# Reading an antibody interface on an HPr domain

A lysine reaches out from a helix of our target, an HPr domain-containing protein from *Bacillus taeanensis*, and in the starting model loops from both chains of an antibody Fv met around it. Let's see what happened as those loops changed.

Here is the target: MELTTPCLMTKHFDHQKILKLVSKANQFDSYILIVLDQKLINAKSILSAAALNGITGQIRLRAKGTDSEQALETLKQICIEC

And here is the starting Fv: VH: QVQLKESGPGLVAPSQSLSITCTVSGFSLTGSIVNWVRQPPGKGLEWLGMIYGNGDTRYNSALKSRLSISKDNSKSQVFLKMNSLHTDDTARYYCARSYPLSMAYWGQGTTLTVSS VL: DIQMTQSPASLSASVGETVTITCRASGNILGYLAWYQQKQGKSPQLLVYYADELADGVPSRFSGSGSGTQYSLKINSLQPEDFGSYYCQHSLNFPRTFGGGTKLEIK

Co-folded model of the target and the binder:
């Protein structure tokens, strides 16, 4: 039901990548959170996701819902894009 | 709880087509990713492809021209079809559910023998 | 496509020994690597995902490590139930590919 996966951001997030991530996250029914240090970021909210600007390295994705497996796989691919 | 079971014809002649069915229970195909993997006798594992919950597919590059993966969500079934069979396609065929970044739940597999 | 080269192809060891199996990727897979165990006549079972995360129920004597193109599975204090075949697989992108396998046998 709730799934979590590590996700490596190979290139720092900019505005375009944040918009792409939020857009893709909104295509899924699952609740999707990004765990950054001790912060929980709503992947479906542009305001929340703005905190990702300039961030690189390992984060964790957390998803709860019936489509959480596809959601995590799809968002992981965005994290690793150059 | 989560279960996958493969069923297929067992023996098929060369140049014919294969159809193997993976029947799942304990989870819904609309939100899940299912993979197909094969293993020739005495050899290693080979990933064949996968189908997303929304029906999108990905295939092994070397086999893509001969493979088709589809599903019927209402019957909880995933289908593997392979055309133009060779004796080299003799293997045990598995379906497996992804979770996460890996295949945590596997069927028992079904053996296909391609022989004249 | 990313190819996985696994070594050794076979390995003999005694109960109580520590062994290490390695996997090399033809390109950087960024830690997106899993290890599977397959006992004779059985389906594969997941041991490790994302290079070093143990799957549920896997004994702590198993550990994964590595980054970039080089990855290892270490089995401390071998038990009789650990003998069988081991496979790595990358999950960076498509296609997914497996290593050639390592057969771990009783000495």
């Amino acid at each position: 039901m709730e799934l979590t996966t590590p996700c490596l951001m190979t290139k720092h997030f900019d505005h375009q990548k944040i918009l792409k991530l939020v857009s893709k996250a909104n295509q899924f029914d699952s609740y999707i959170l990004i765990v950054l240090d001790q912060k929980l970021i709503n992947a479906k909210s542009i305001l929340s996701a703005a905190a990702l600007n300039g961030i690189t390295g390992q984060i964790r994705l957390r998803a709860k819902g019936t489509d959480s497996e596809q959601a995590l796989e799809t968002l992981k691919q965005i994290c690793i894009e150059c | 709880q989560v279960q996958l079971k493969e069923s297929g014809p067992g023996l098929v002649a060369p140049s014919q087509s294969l159809s193997i069915t993976c029947t799942v229970s304990g989870f819904s195909l609309t939100g899940s990713i299912v993979n197909w993997v094969r293993q020739p006798p005495g050899k290693g594992l080979e990933w064949l492809g996968m189908i997303y919950g929304n029906g999108d597919t990905r295939y092994n590059s070397a086999l893509k021209s001969r493979l088709s993966i589809s599903k019927d969500n209402s019957k909880s079934q995933v289908f593997l079809k392979m055309n133009s069979l060779h004796t080299d396609d003799t293997a045990r065929y598995y379906c497996a559910r992804s979770y996460p970044l890996s295949m945590a739940y596997w069927g028992q597999g079904t053996t296909l023998t391609v022989s004249s | 496509d990313i190819q996985m080269t696994q070594s050794p192809a076979s390995l003999s060891a005694s109960v109580g020994e520590t062994v290490t199996i390695t996997c090399r990727a033809s390109g950087n897979i960024l830690g997106y690597l899993a290890w599977y165990q397959q006992k004779q006549g059985k389906s594969p079972q997941l041991l490790v995902y994302y290079a070093d995360e143990l799957a549920d129920g896997v004994p702590s004597r198993f550990s994964g490590s590595g980054s970039g193109t080089q990855y290892s599975l270490k089995i401390n204090s071998l038990q009789p139930e650990d003998f069988g075949s081991y496979y790595c697989q990358h999950s960076l992108n498509f296609p997914r590919t497996f290593g050639g396998g390592t057969k771990l046998e009783i000495k």

Every structure and outcome you'll meet was computed, by predicting the complex and assessing its interface, and none was measured. Numbering is sequential along each chain. I'll label antibody residues heavy or light; unlabelled ones, like that lysine, Lys76, belong to the target. Each mutant was compared with the baseline, the best design up to that point.

## Heavy I33T/P100N

Heavy Ile33, in CDR-H1, hydrogen-bonded to Glu69 through its backbone, while heavy Pro100, in CDR-H3, grazed Thr4. On a first look, the pair seemed to help predicted binding greatly, and it became the baseline.

The threonine hydrogen-bonded to Glu69 and nestled against it, and the asparagine bonded to Thr4's backbone. Heavy Ser98 and heavy Asp56 gained bonds to Glu69 and Gln70 respectively, although heavy Arg97 lost its Glu69 salt bridge. Polar side chains probably suited these polar partners, but we can't divide the credit.

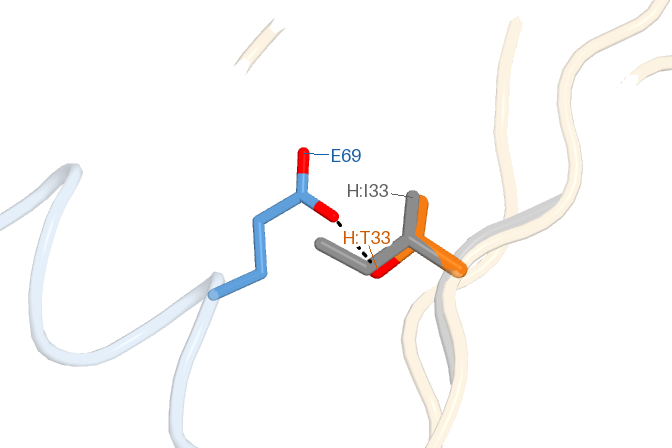
Heavy I33T beside Glu69, with the old binder laid onto the new pose, the old side chain gray, the new one orange and the target blue. Here and below, any dashes link polar atoms that lie close in one sampled model; the text follows the consensus of the predictions, so the two can differ.

## Heavy Y52F

Heavy Tyr52, in CDR-H2, rested against Glu69 and Gln70. With phenylalanine in place, predicted binding was weaker than the baseline's.

The ring kept both neighbours, so the contacts don't explain the loss. Perhaps the hydroxyl suited these polar surroundings.

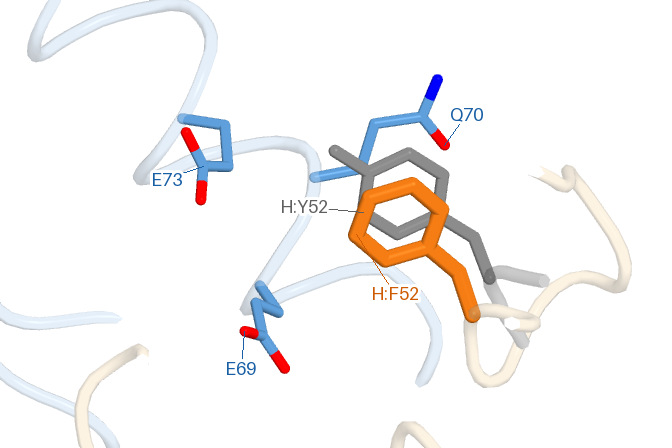
Heavy Y52F with Glu69, Gln70 and Glu73.

## Heavy G31L/T33R

In CDR-H1, heavy Gly31 brushed Thr66 and heavy Thr33 bonded to Glu69. Built into the baseline, these substitutions loosened predicted binding drastically.

No reliable pose emerged. Arginine might look like a natural partner for glutamate, but two much larger side chains may have crowded the loop.

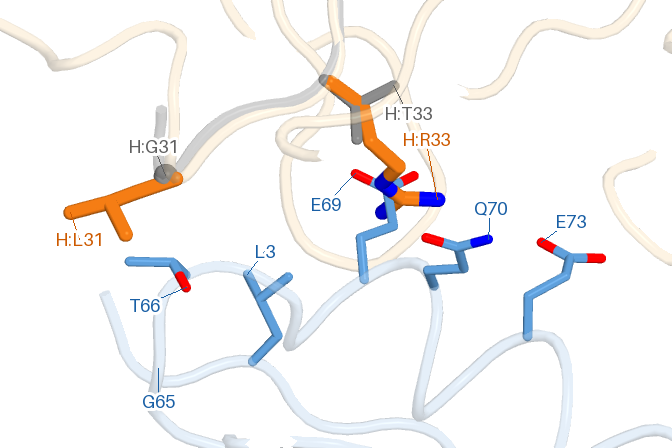
Heavy G31L/T33R laid onto the earlier pose, near Thr66, Glu69 and Gln70.

## Heavy N54R

Heavy Asn54, in CDR-H2, hydrogen-bonded to Gln70. For the arginine mutant, predicted affinity rose, giving us a new baseline.

Arginine kept a bond to Gln70, formed a salt bridge with Asp67 and lay against Phe28. Its length and positive charge probably let it use a patch beyond asparagine's reach.

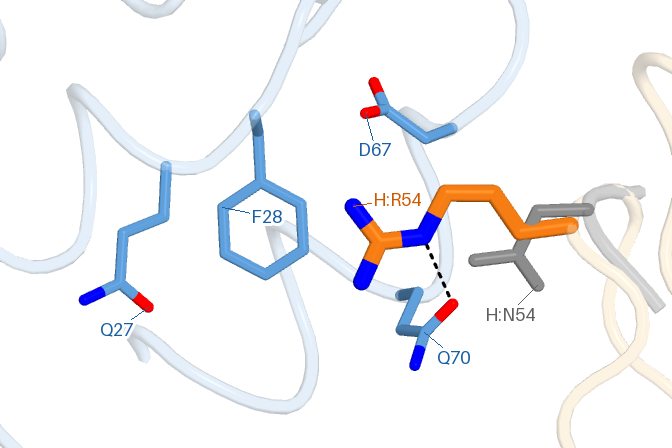
Heavy N54R with Phe28, Asp67 and Gln70.

## Heavy D56N and light S91T

Heavy Asp56, in CDR-H2, bonded to Gln70, and the backbone of light Ser91, in CDR-L3, bonded to Lys76. Together, the substitutions appeared to hurt modelled binding.

Threonine kept the backbone bond, but asparagine only skimmed Gln70, and heavy Arg54 lost its bond there too. Either those losses or threonine's extra bulk could have mattered.

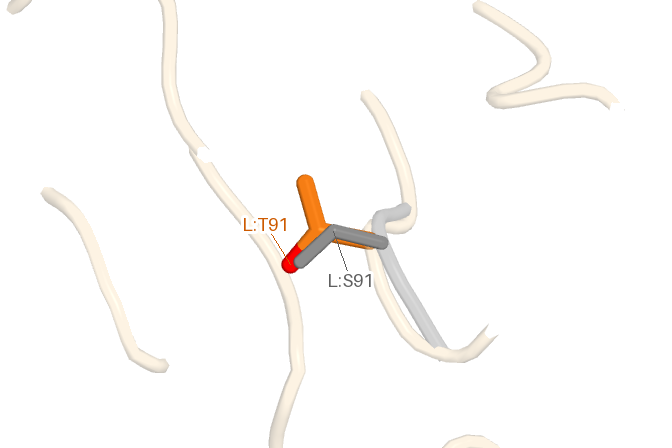
Light S91T, with no target residue close enough to be drawn.

## Heavy D56P and light R96K

Here heavy Asp56, the Gln70 partner, changed alongside light Arg96 of CDR-L3, which formed a salt bridge with Glu73 but sat near the like-charged Lys76. With both substitutions, computed binding was about the same, and the baseline stayed.

Lysine kept the bridge without that close approach. Proline gave up the Gln70 bond, as did heavy Arg54, which gained a salt bridge with Asp29. Gains and losses may have cancelled, so those Gln70 bonds weren't indispensable.

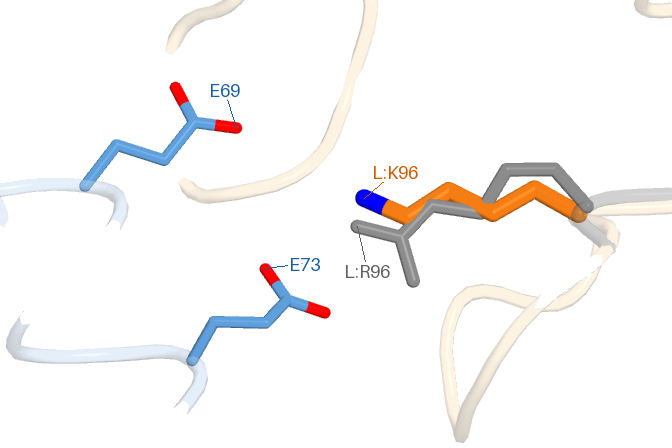
Light R96K with Glu69 and Glu73.

## Heavy T33V

Heavy Thr33 both touched Glu69 and bonded to it; valine has nearly the same shape, with a methyl for the hydroxyl. This swap loosened predicted binding.

Valine still touched Glu69, but the bond vanished, and heavy Tyr52 lost contact with that glutamate. This is our cleanest hint that the hydroxyl itself mattered.

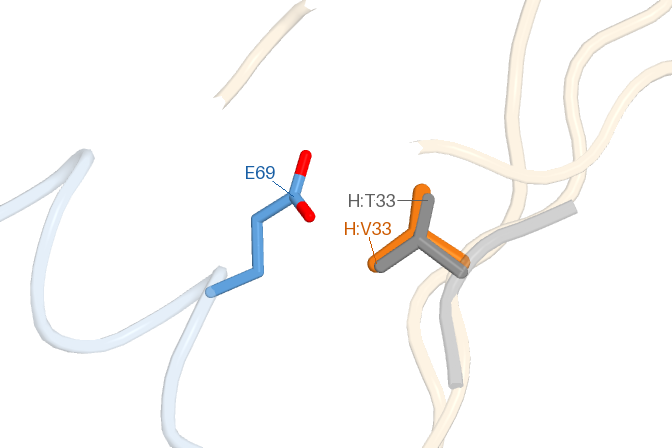
Heavy T33V beside Glu69.

## Light Y32I/L92A

Light Tyr32, in CDR-L1, bonded to Pro6's backbone and leaned on Lys76. Light Leu92, in CDR-L3, made backbone bonds to Lys76 and Gln77. For this mutant, expected affinity fell steeply.

The model couldn't place the antibody with confidence. Shrinking both side chains may have removed support around Lys76.

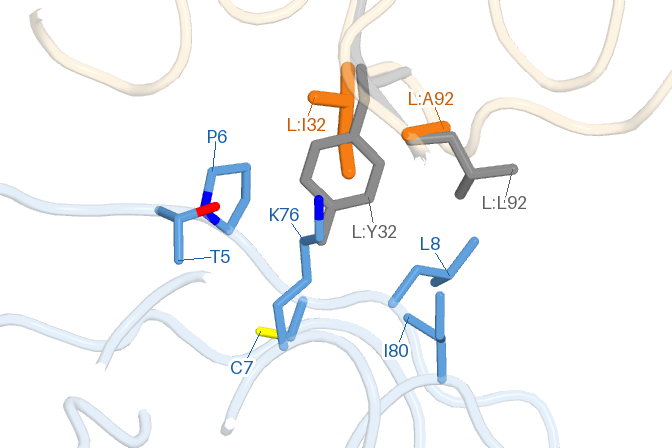
Light Y32I/L92A laid onto the earlier pose, near Pro6, Lys76 and Ile80.

## Heavy Y52N and light Y32F

Now two tyrosines changed: heavy Tyr52, against Glu69 and Gln70, and light Tyr32, spanning Pro6 and Lys76. The combination looked very damaging to predicted binding.

Asparagine touched only Gln70. Phenylalanine stayed on Lys76 but, lacking a hydroxyl, lost the Pro6 bond. Heavy Arg54 also shed its Gln70 bond. Both substitutions plausibly contributed.

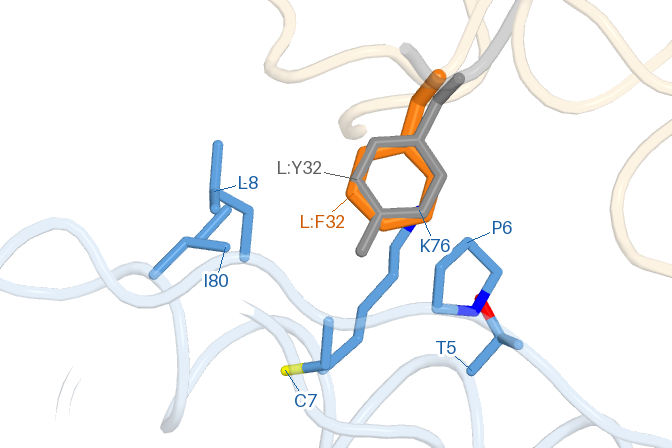
Light Y32F with Pro6, Lys76 and Ile80.

## Heavy T30V/G31D

Heavy Thr30 and heavy Gly31, in CDR-H1, each just brushed Thr66. With valine and aspartate there, predicted binding roughly matched the baseline, which we kept.

Aspartate settled against Thr66, while valine remained peripheral. Notice that an extra contact, probably at the rim, bought nothing evident.

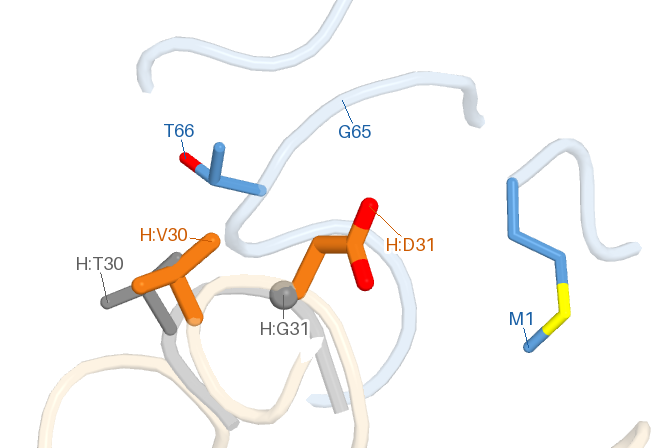
Heavy T30V/G31D with Met1, Gly65 and Thr66.

## Light N93S

Light Asn93, in CDR-L3, had only glancing contact with Glu73 and Gln77. Putting serine into the baseline preserved modelled binding, without displacing that design.

Serine grazed Lys76 and Gln77. Presumably neither side chain did much at the interface.

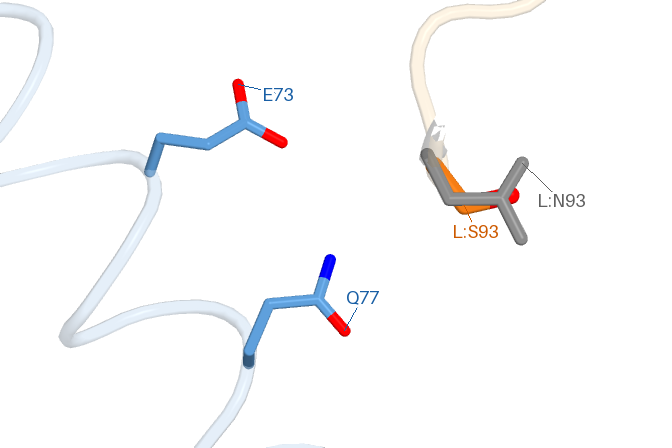
Light N93S with Glu73 and Gln77.

## Heavy R58E

Heavy Arg58, in CDR-H2, scarcely reached Gln70. For the charge-reversed mutant, predicted affinity stayed level, and the baseline stood.

Glutamate made no lasting target contact, so this position was probably too remote for charge to matter much.

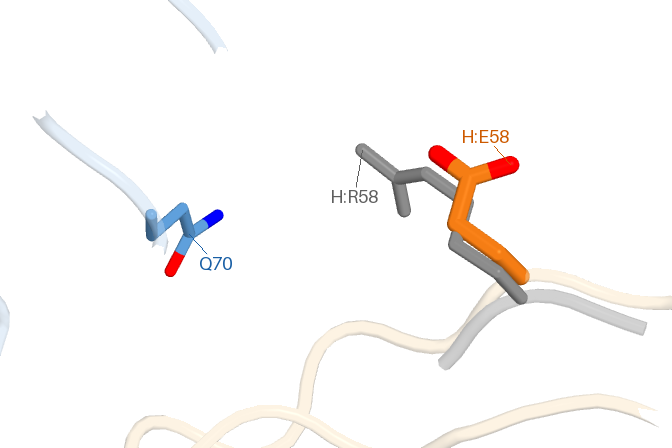
Heavy R58E with Gln70.

## Heavy T33V/R54N

Heavy Thr33 held Glu69, while heavy Arg54 engaged Phe28, Asp67 and Gln70. Changing both seemed to hurt predicted binding severely.

Valine again lacked the Glu69 bond, and asparagine retained only the Gln70 bond. Each had been less favorable in a single comparison, so the penalties probably accumulated.

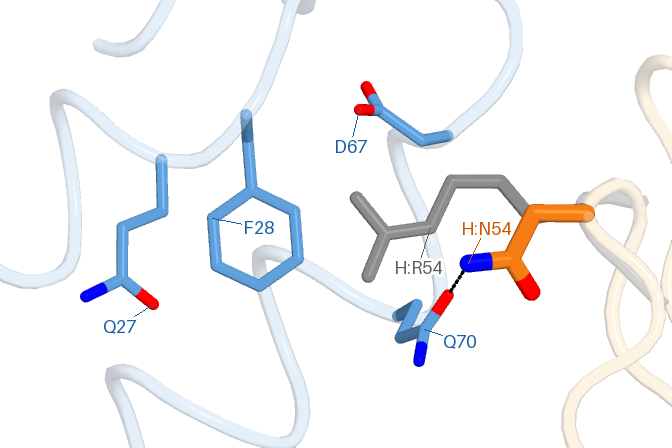
Heavy R54N with Phe28, Asp67 and Gln70.

## Light L92G

Light Leu92 bonded to Lys76 and Gln77 through its backbone. With glycine in its place, computed binding was weaker than the baseline's.

Those bonds survived, leaving no obvious explanation in the contacts. Leucine may have helped hold the loop in shape, where glycine allows more motion.

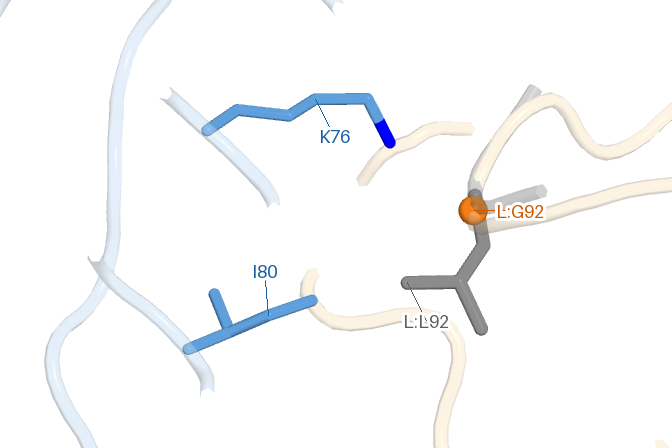
Light L92G with Lys76 and Ile80.

## Heavy Y99Q and light L30R

Heavy Tyr99, in CDR-H3, covered Met1 and Leu3; light Leu30, in CDR-L1, sat against Ile80. Introduced together, the substitutions loosened predicted binding.

Glutamine kept only Met1, and arginine touched Thr10 instead of Ile80. Both traded a hydrophobic contact away for a more polar side chain, a likely cost we can't assign to either alone.

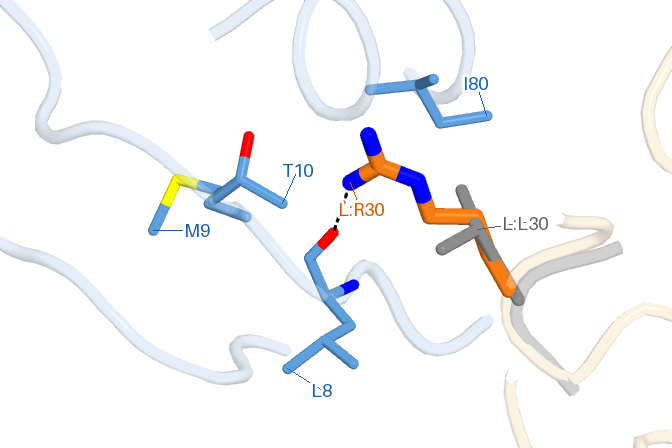
Light L30R with Leu8, Thr10 and Ile80.

## Light Y50R

Light Tyr50, in CDR-L2, lay along Thr4, Thr5 and Pro6, bonding to Thr5 and to Thr4's backbone. For the arginine mutant, predicted affinity dropped sharply.

Only the Thr4 bond remained, and several heavy-chain contacts with Glu69 and Gln70 disappeared too. A flexible arginine apparently couldn't replace a flat ring against this strand.

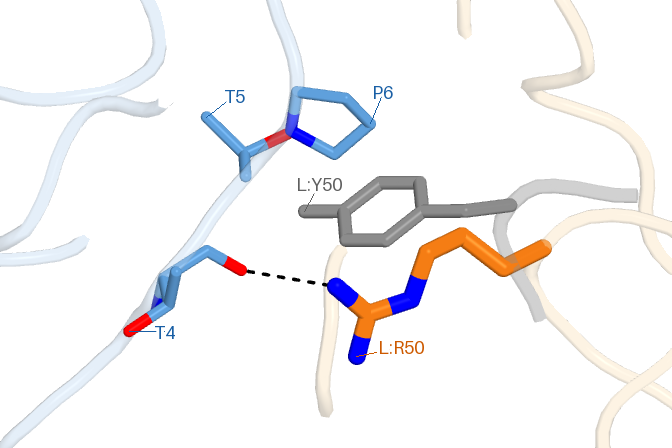
Light Y50R with Thr4, Thr5 and Pro6.

## Heavy R54P and light Y32K

Heavy Arg54 formed the Asp67 salt bridge, and light Tyr32 linked Pro6 with Lys76. This pair appeared to do great harm to predicted binding.

No dependable pose was found. Proline cannot make that bridge, and lysine would bring positive charge toward Lys76; either might have been responsible.

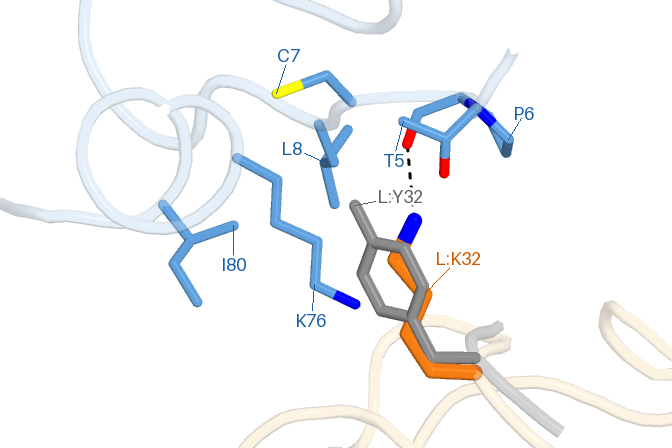
Light Y32K laid onto the earlier pose, near Pro6, Lys76 and Ile80.

## The resulting design

The best design overall carried heavy I33T/N54R/P100N. It had a confidently modelled interface and was predicted to bind far better than the start.

Here is its sequence: VH: QVQLKESGPGLVAPSQSLSITCTVSGFSLTGSTVNWVRQPPGKGLEWLGMIYGRGDTRYNSALKSRLSISKDNSKSQVFLKMNSLHTDDTARYYCARSYNLSMAYWGQGTTLTVSS VL: DIQMTQSPASLSASVGETVTITCRASGNILGYLAWYQQKQGKSPQLLVYYADELADGVPSRFSGSGSGTQYSLKINSLQPEDFGSYYCQHSLNFPRTFGGGTKLEIK

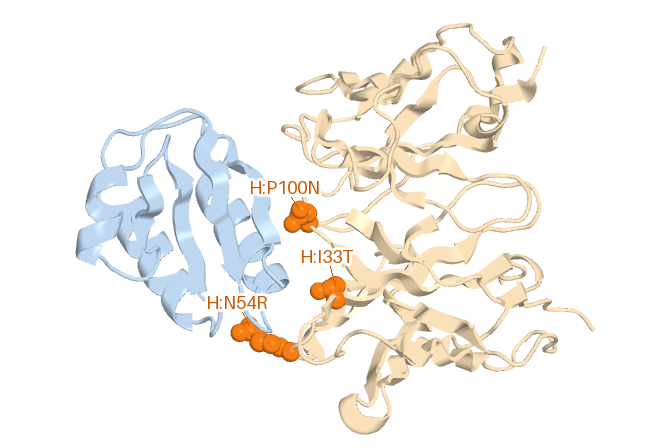
The final complex, with the target pale blue, the binder pale orange and the side chains that differ from the start as orange spheres.

## What this target wants

So what should you take away? Around Glu69, the predictions favor a small hydroxyl-bearing residue at heavy 33 and tyrosine at heavy 52. Toward Asp67 and Phe28, they favor a long, positive arginine at heavy 54.

Along the target's N-terminal strand, they favor tyrosine at light 50, supplying both a ring and a hydroxyl. Asparagine at heavy 100 and tyrosine at light 32 also fit there, as did heavy Tyr99 over Leu3 and light Leu30 on Ile80, though these were changed only in pairs. Near Lys76 and Glu73, the favored design kept leucine at light 92 and a positive charge at light 96.

Heavy 30, heavy 58 and light 93 looked tolerant, as did aspartate at heavy 31. The predictions argue against enlarging heavy 31 and 33 together, making light 92 a glycine, or stripping away the rings and hydroxyls that meet this target's strand and helix.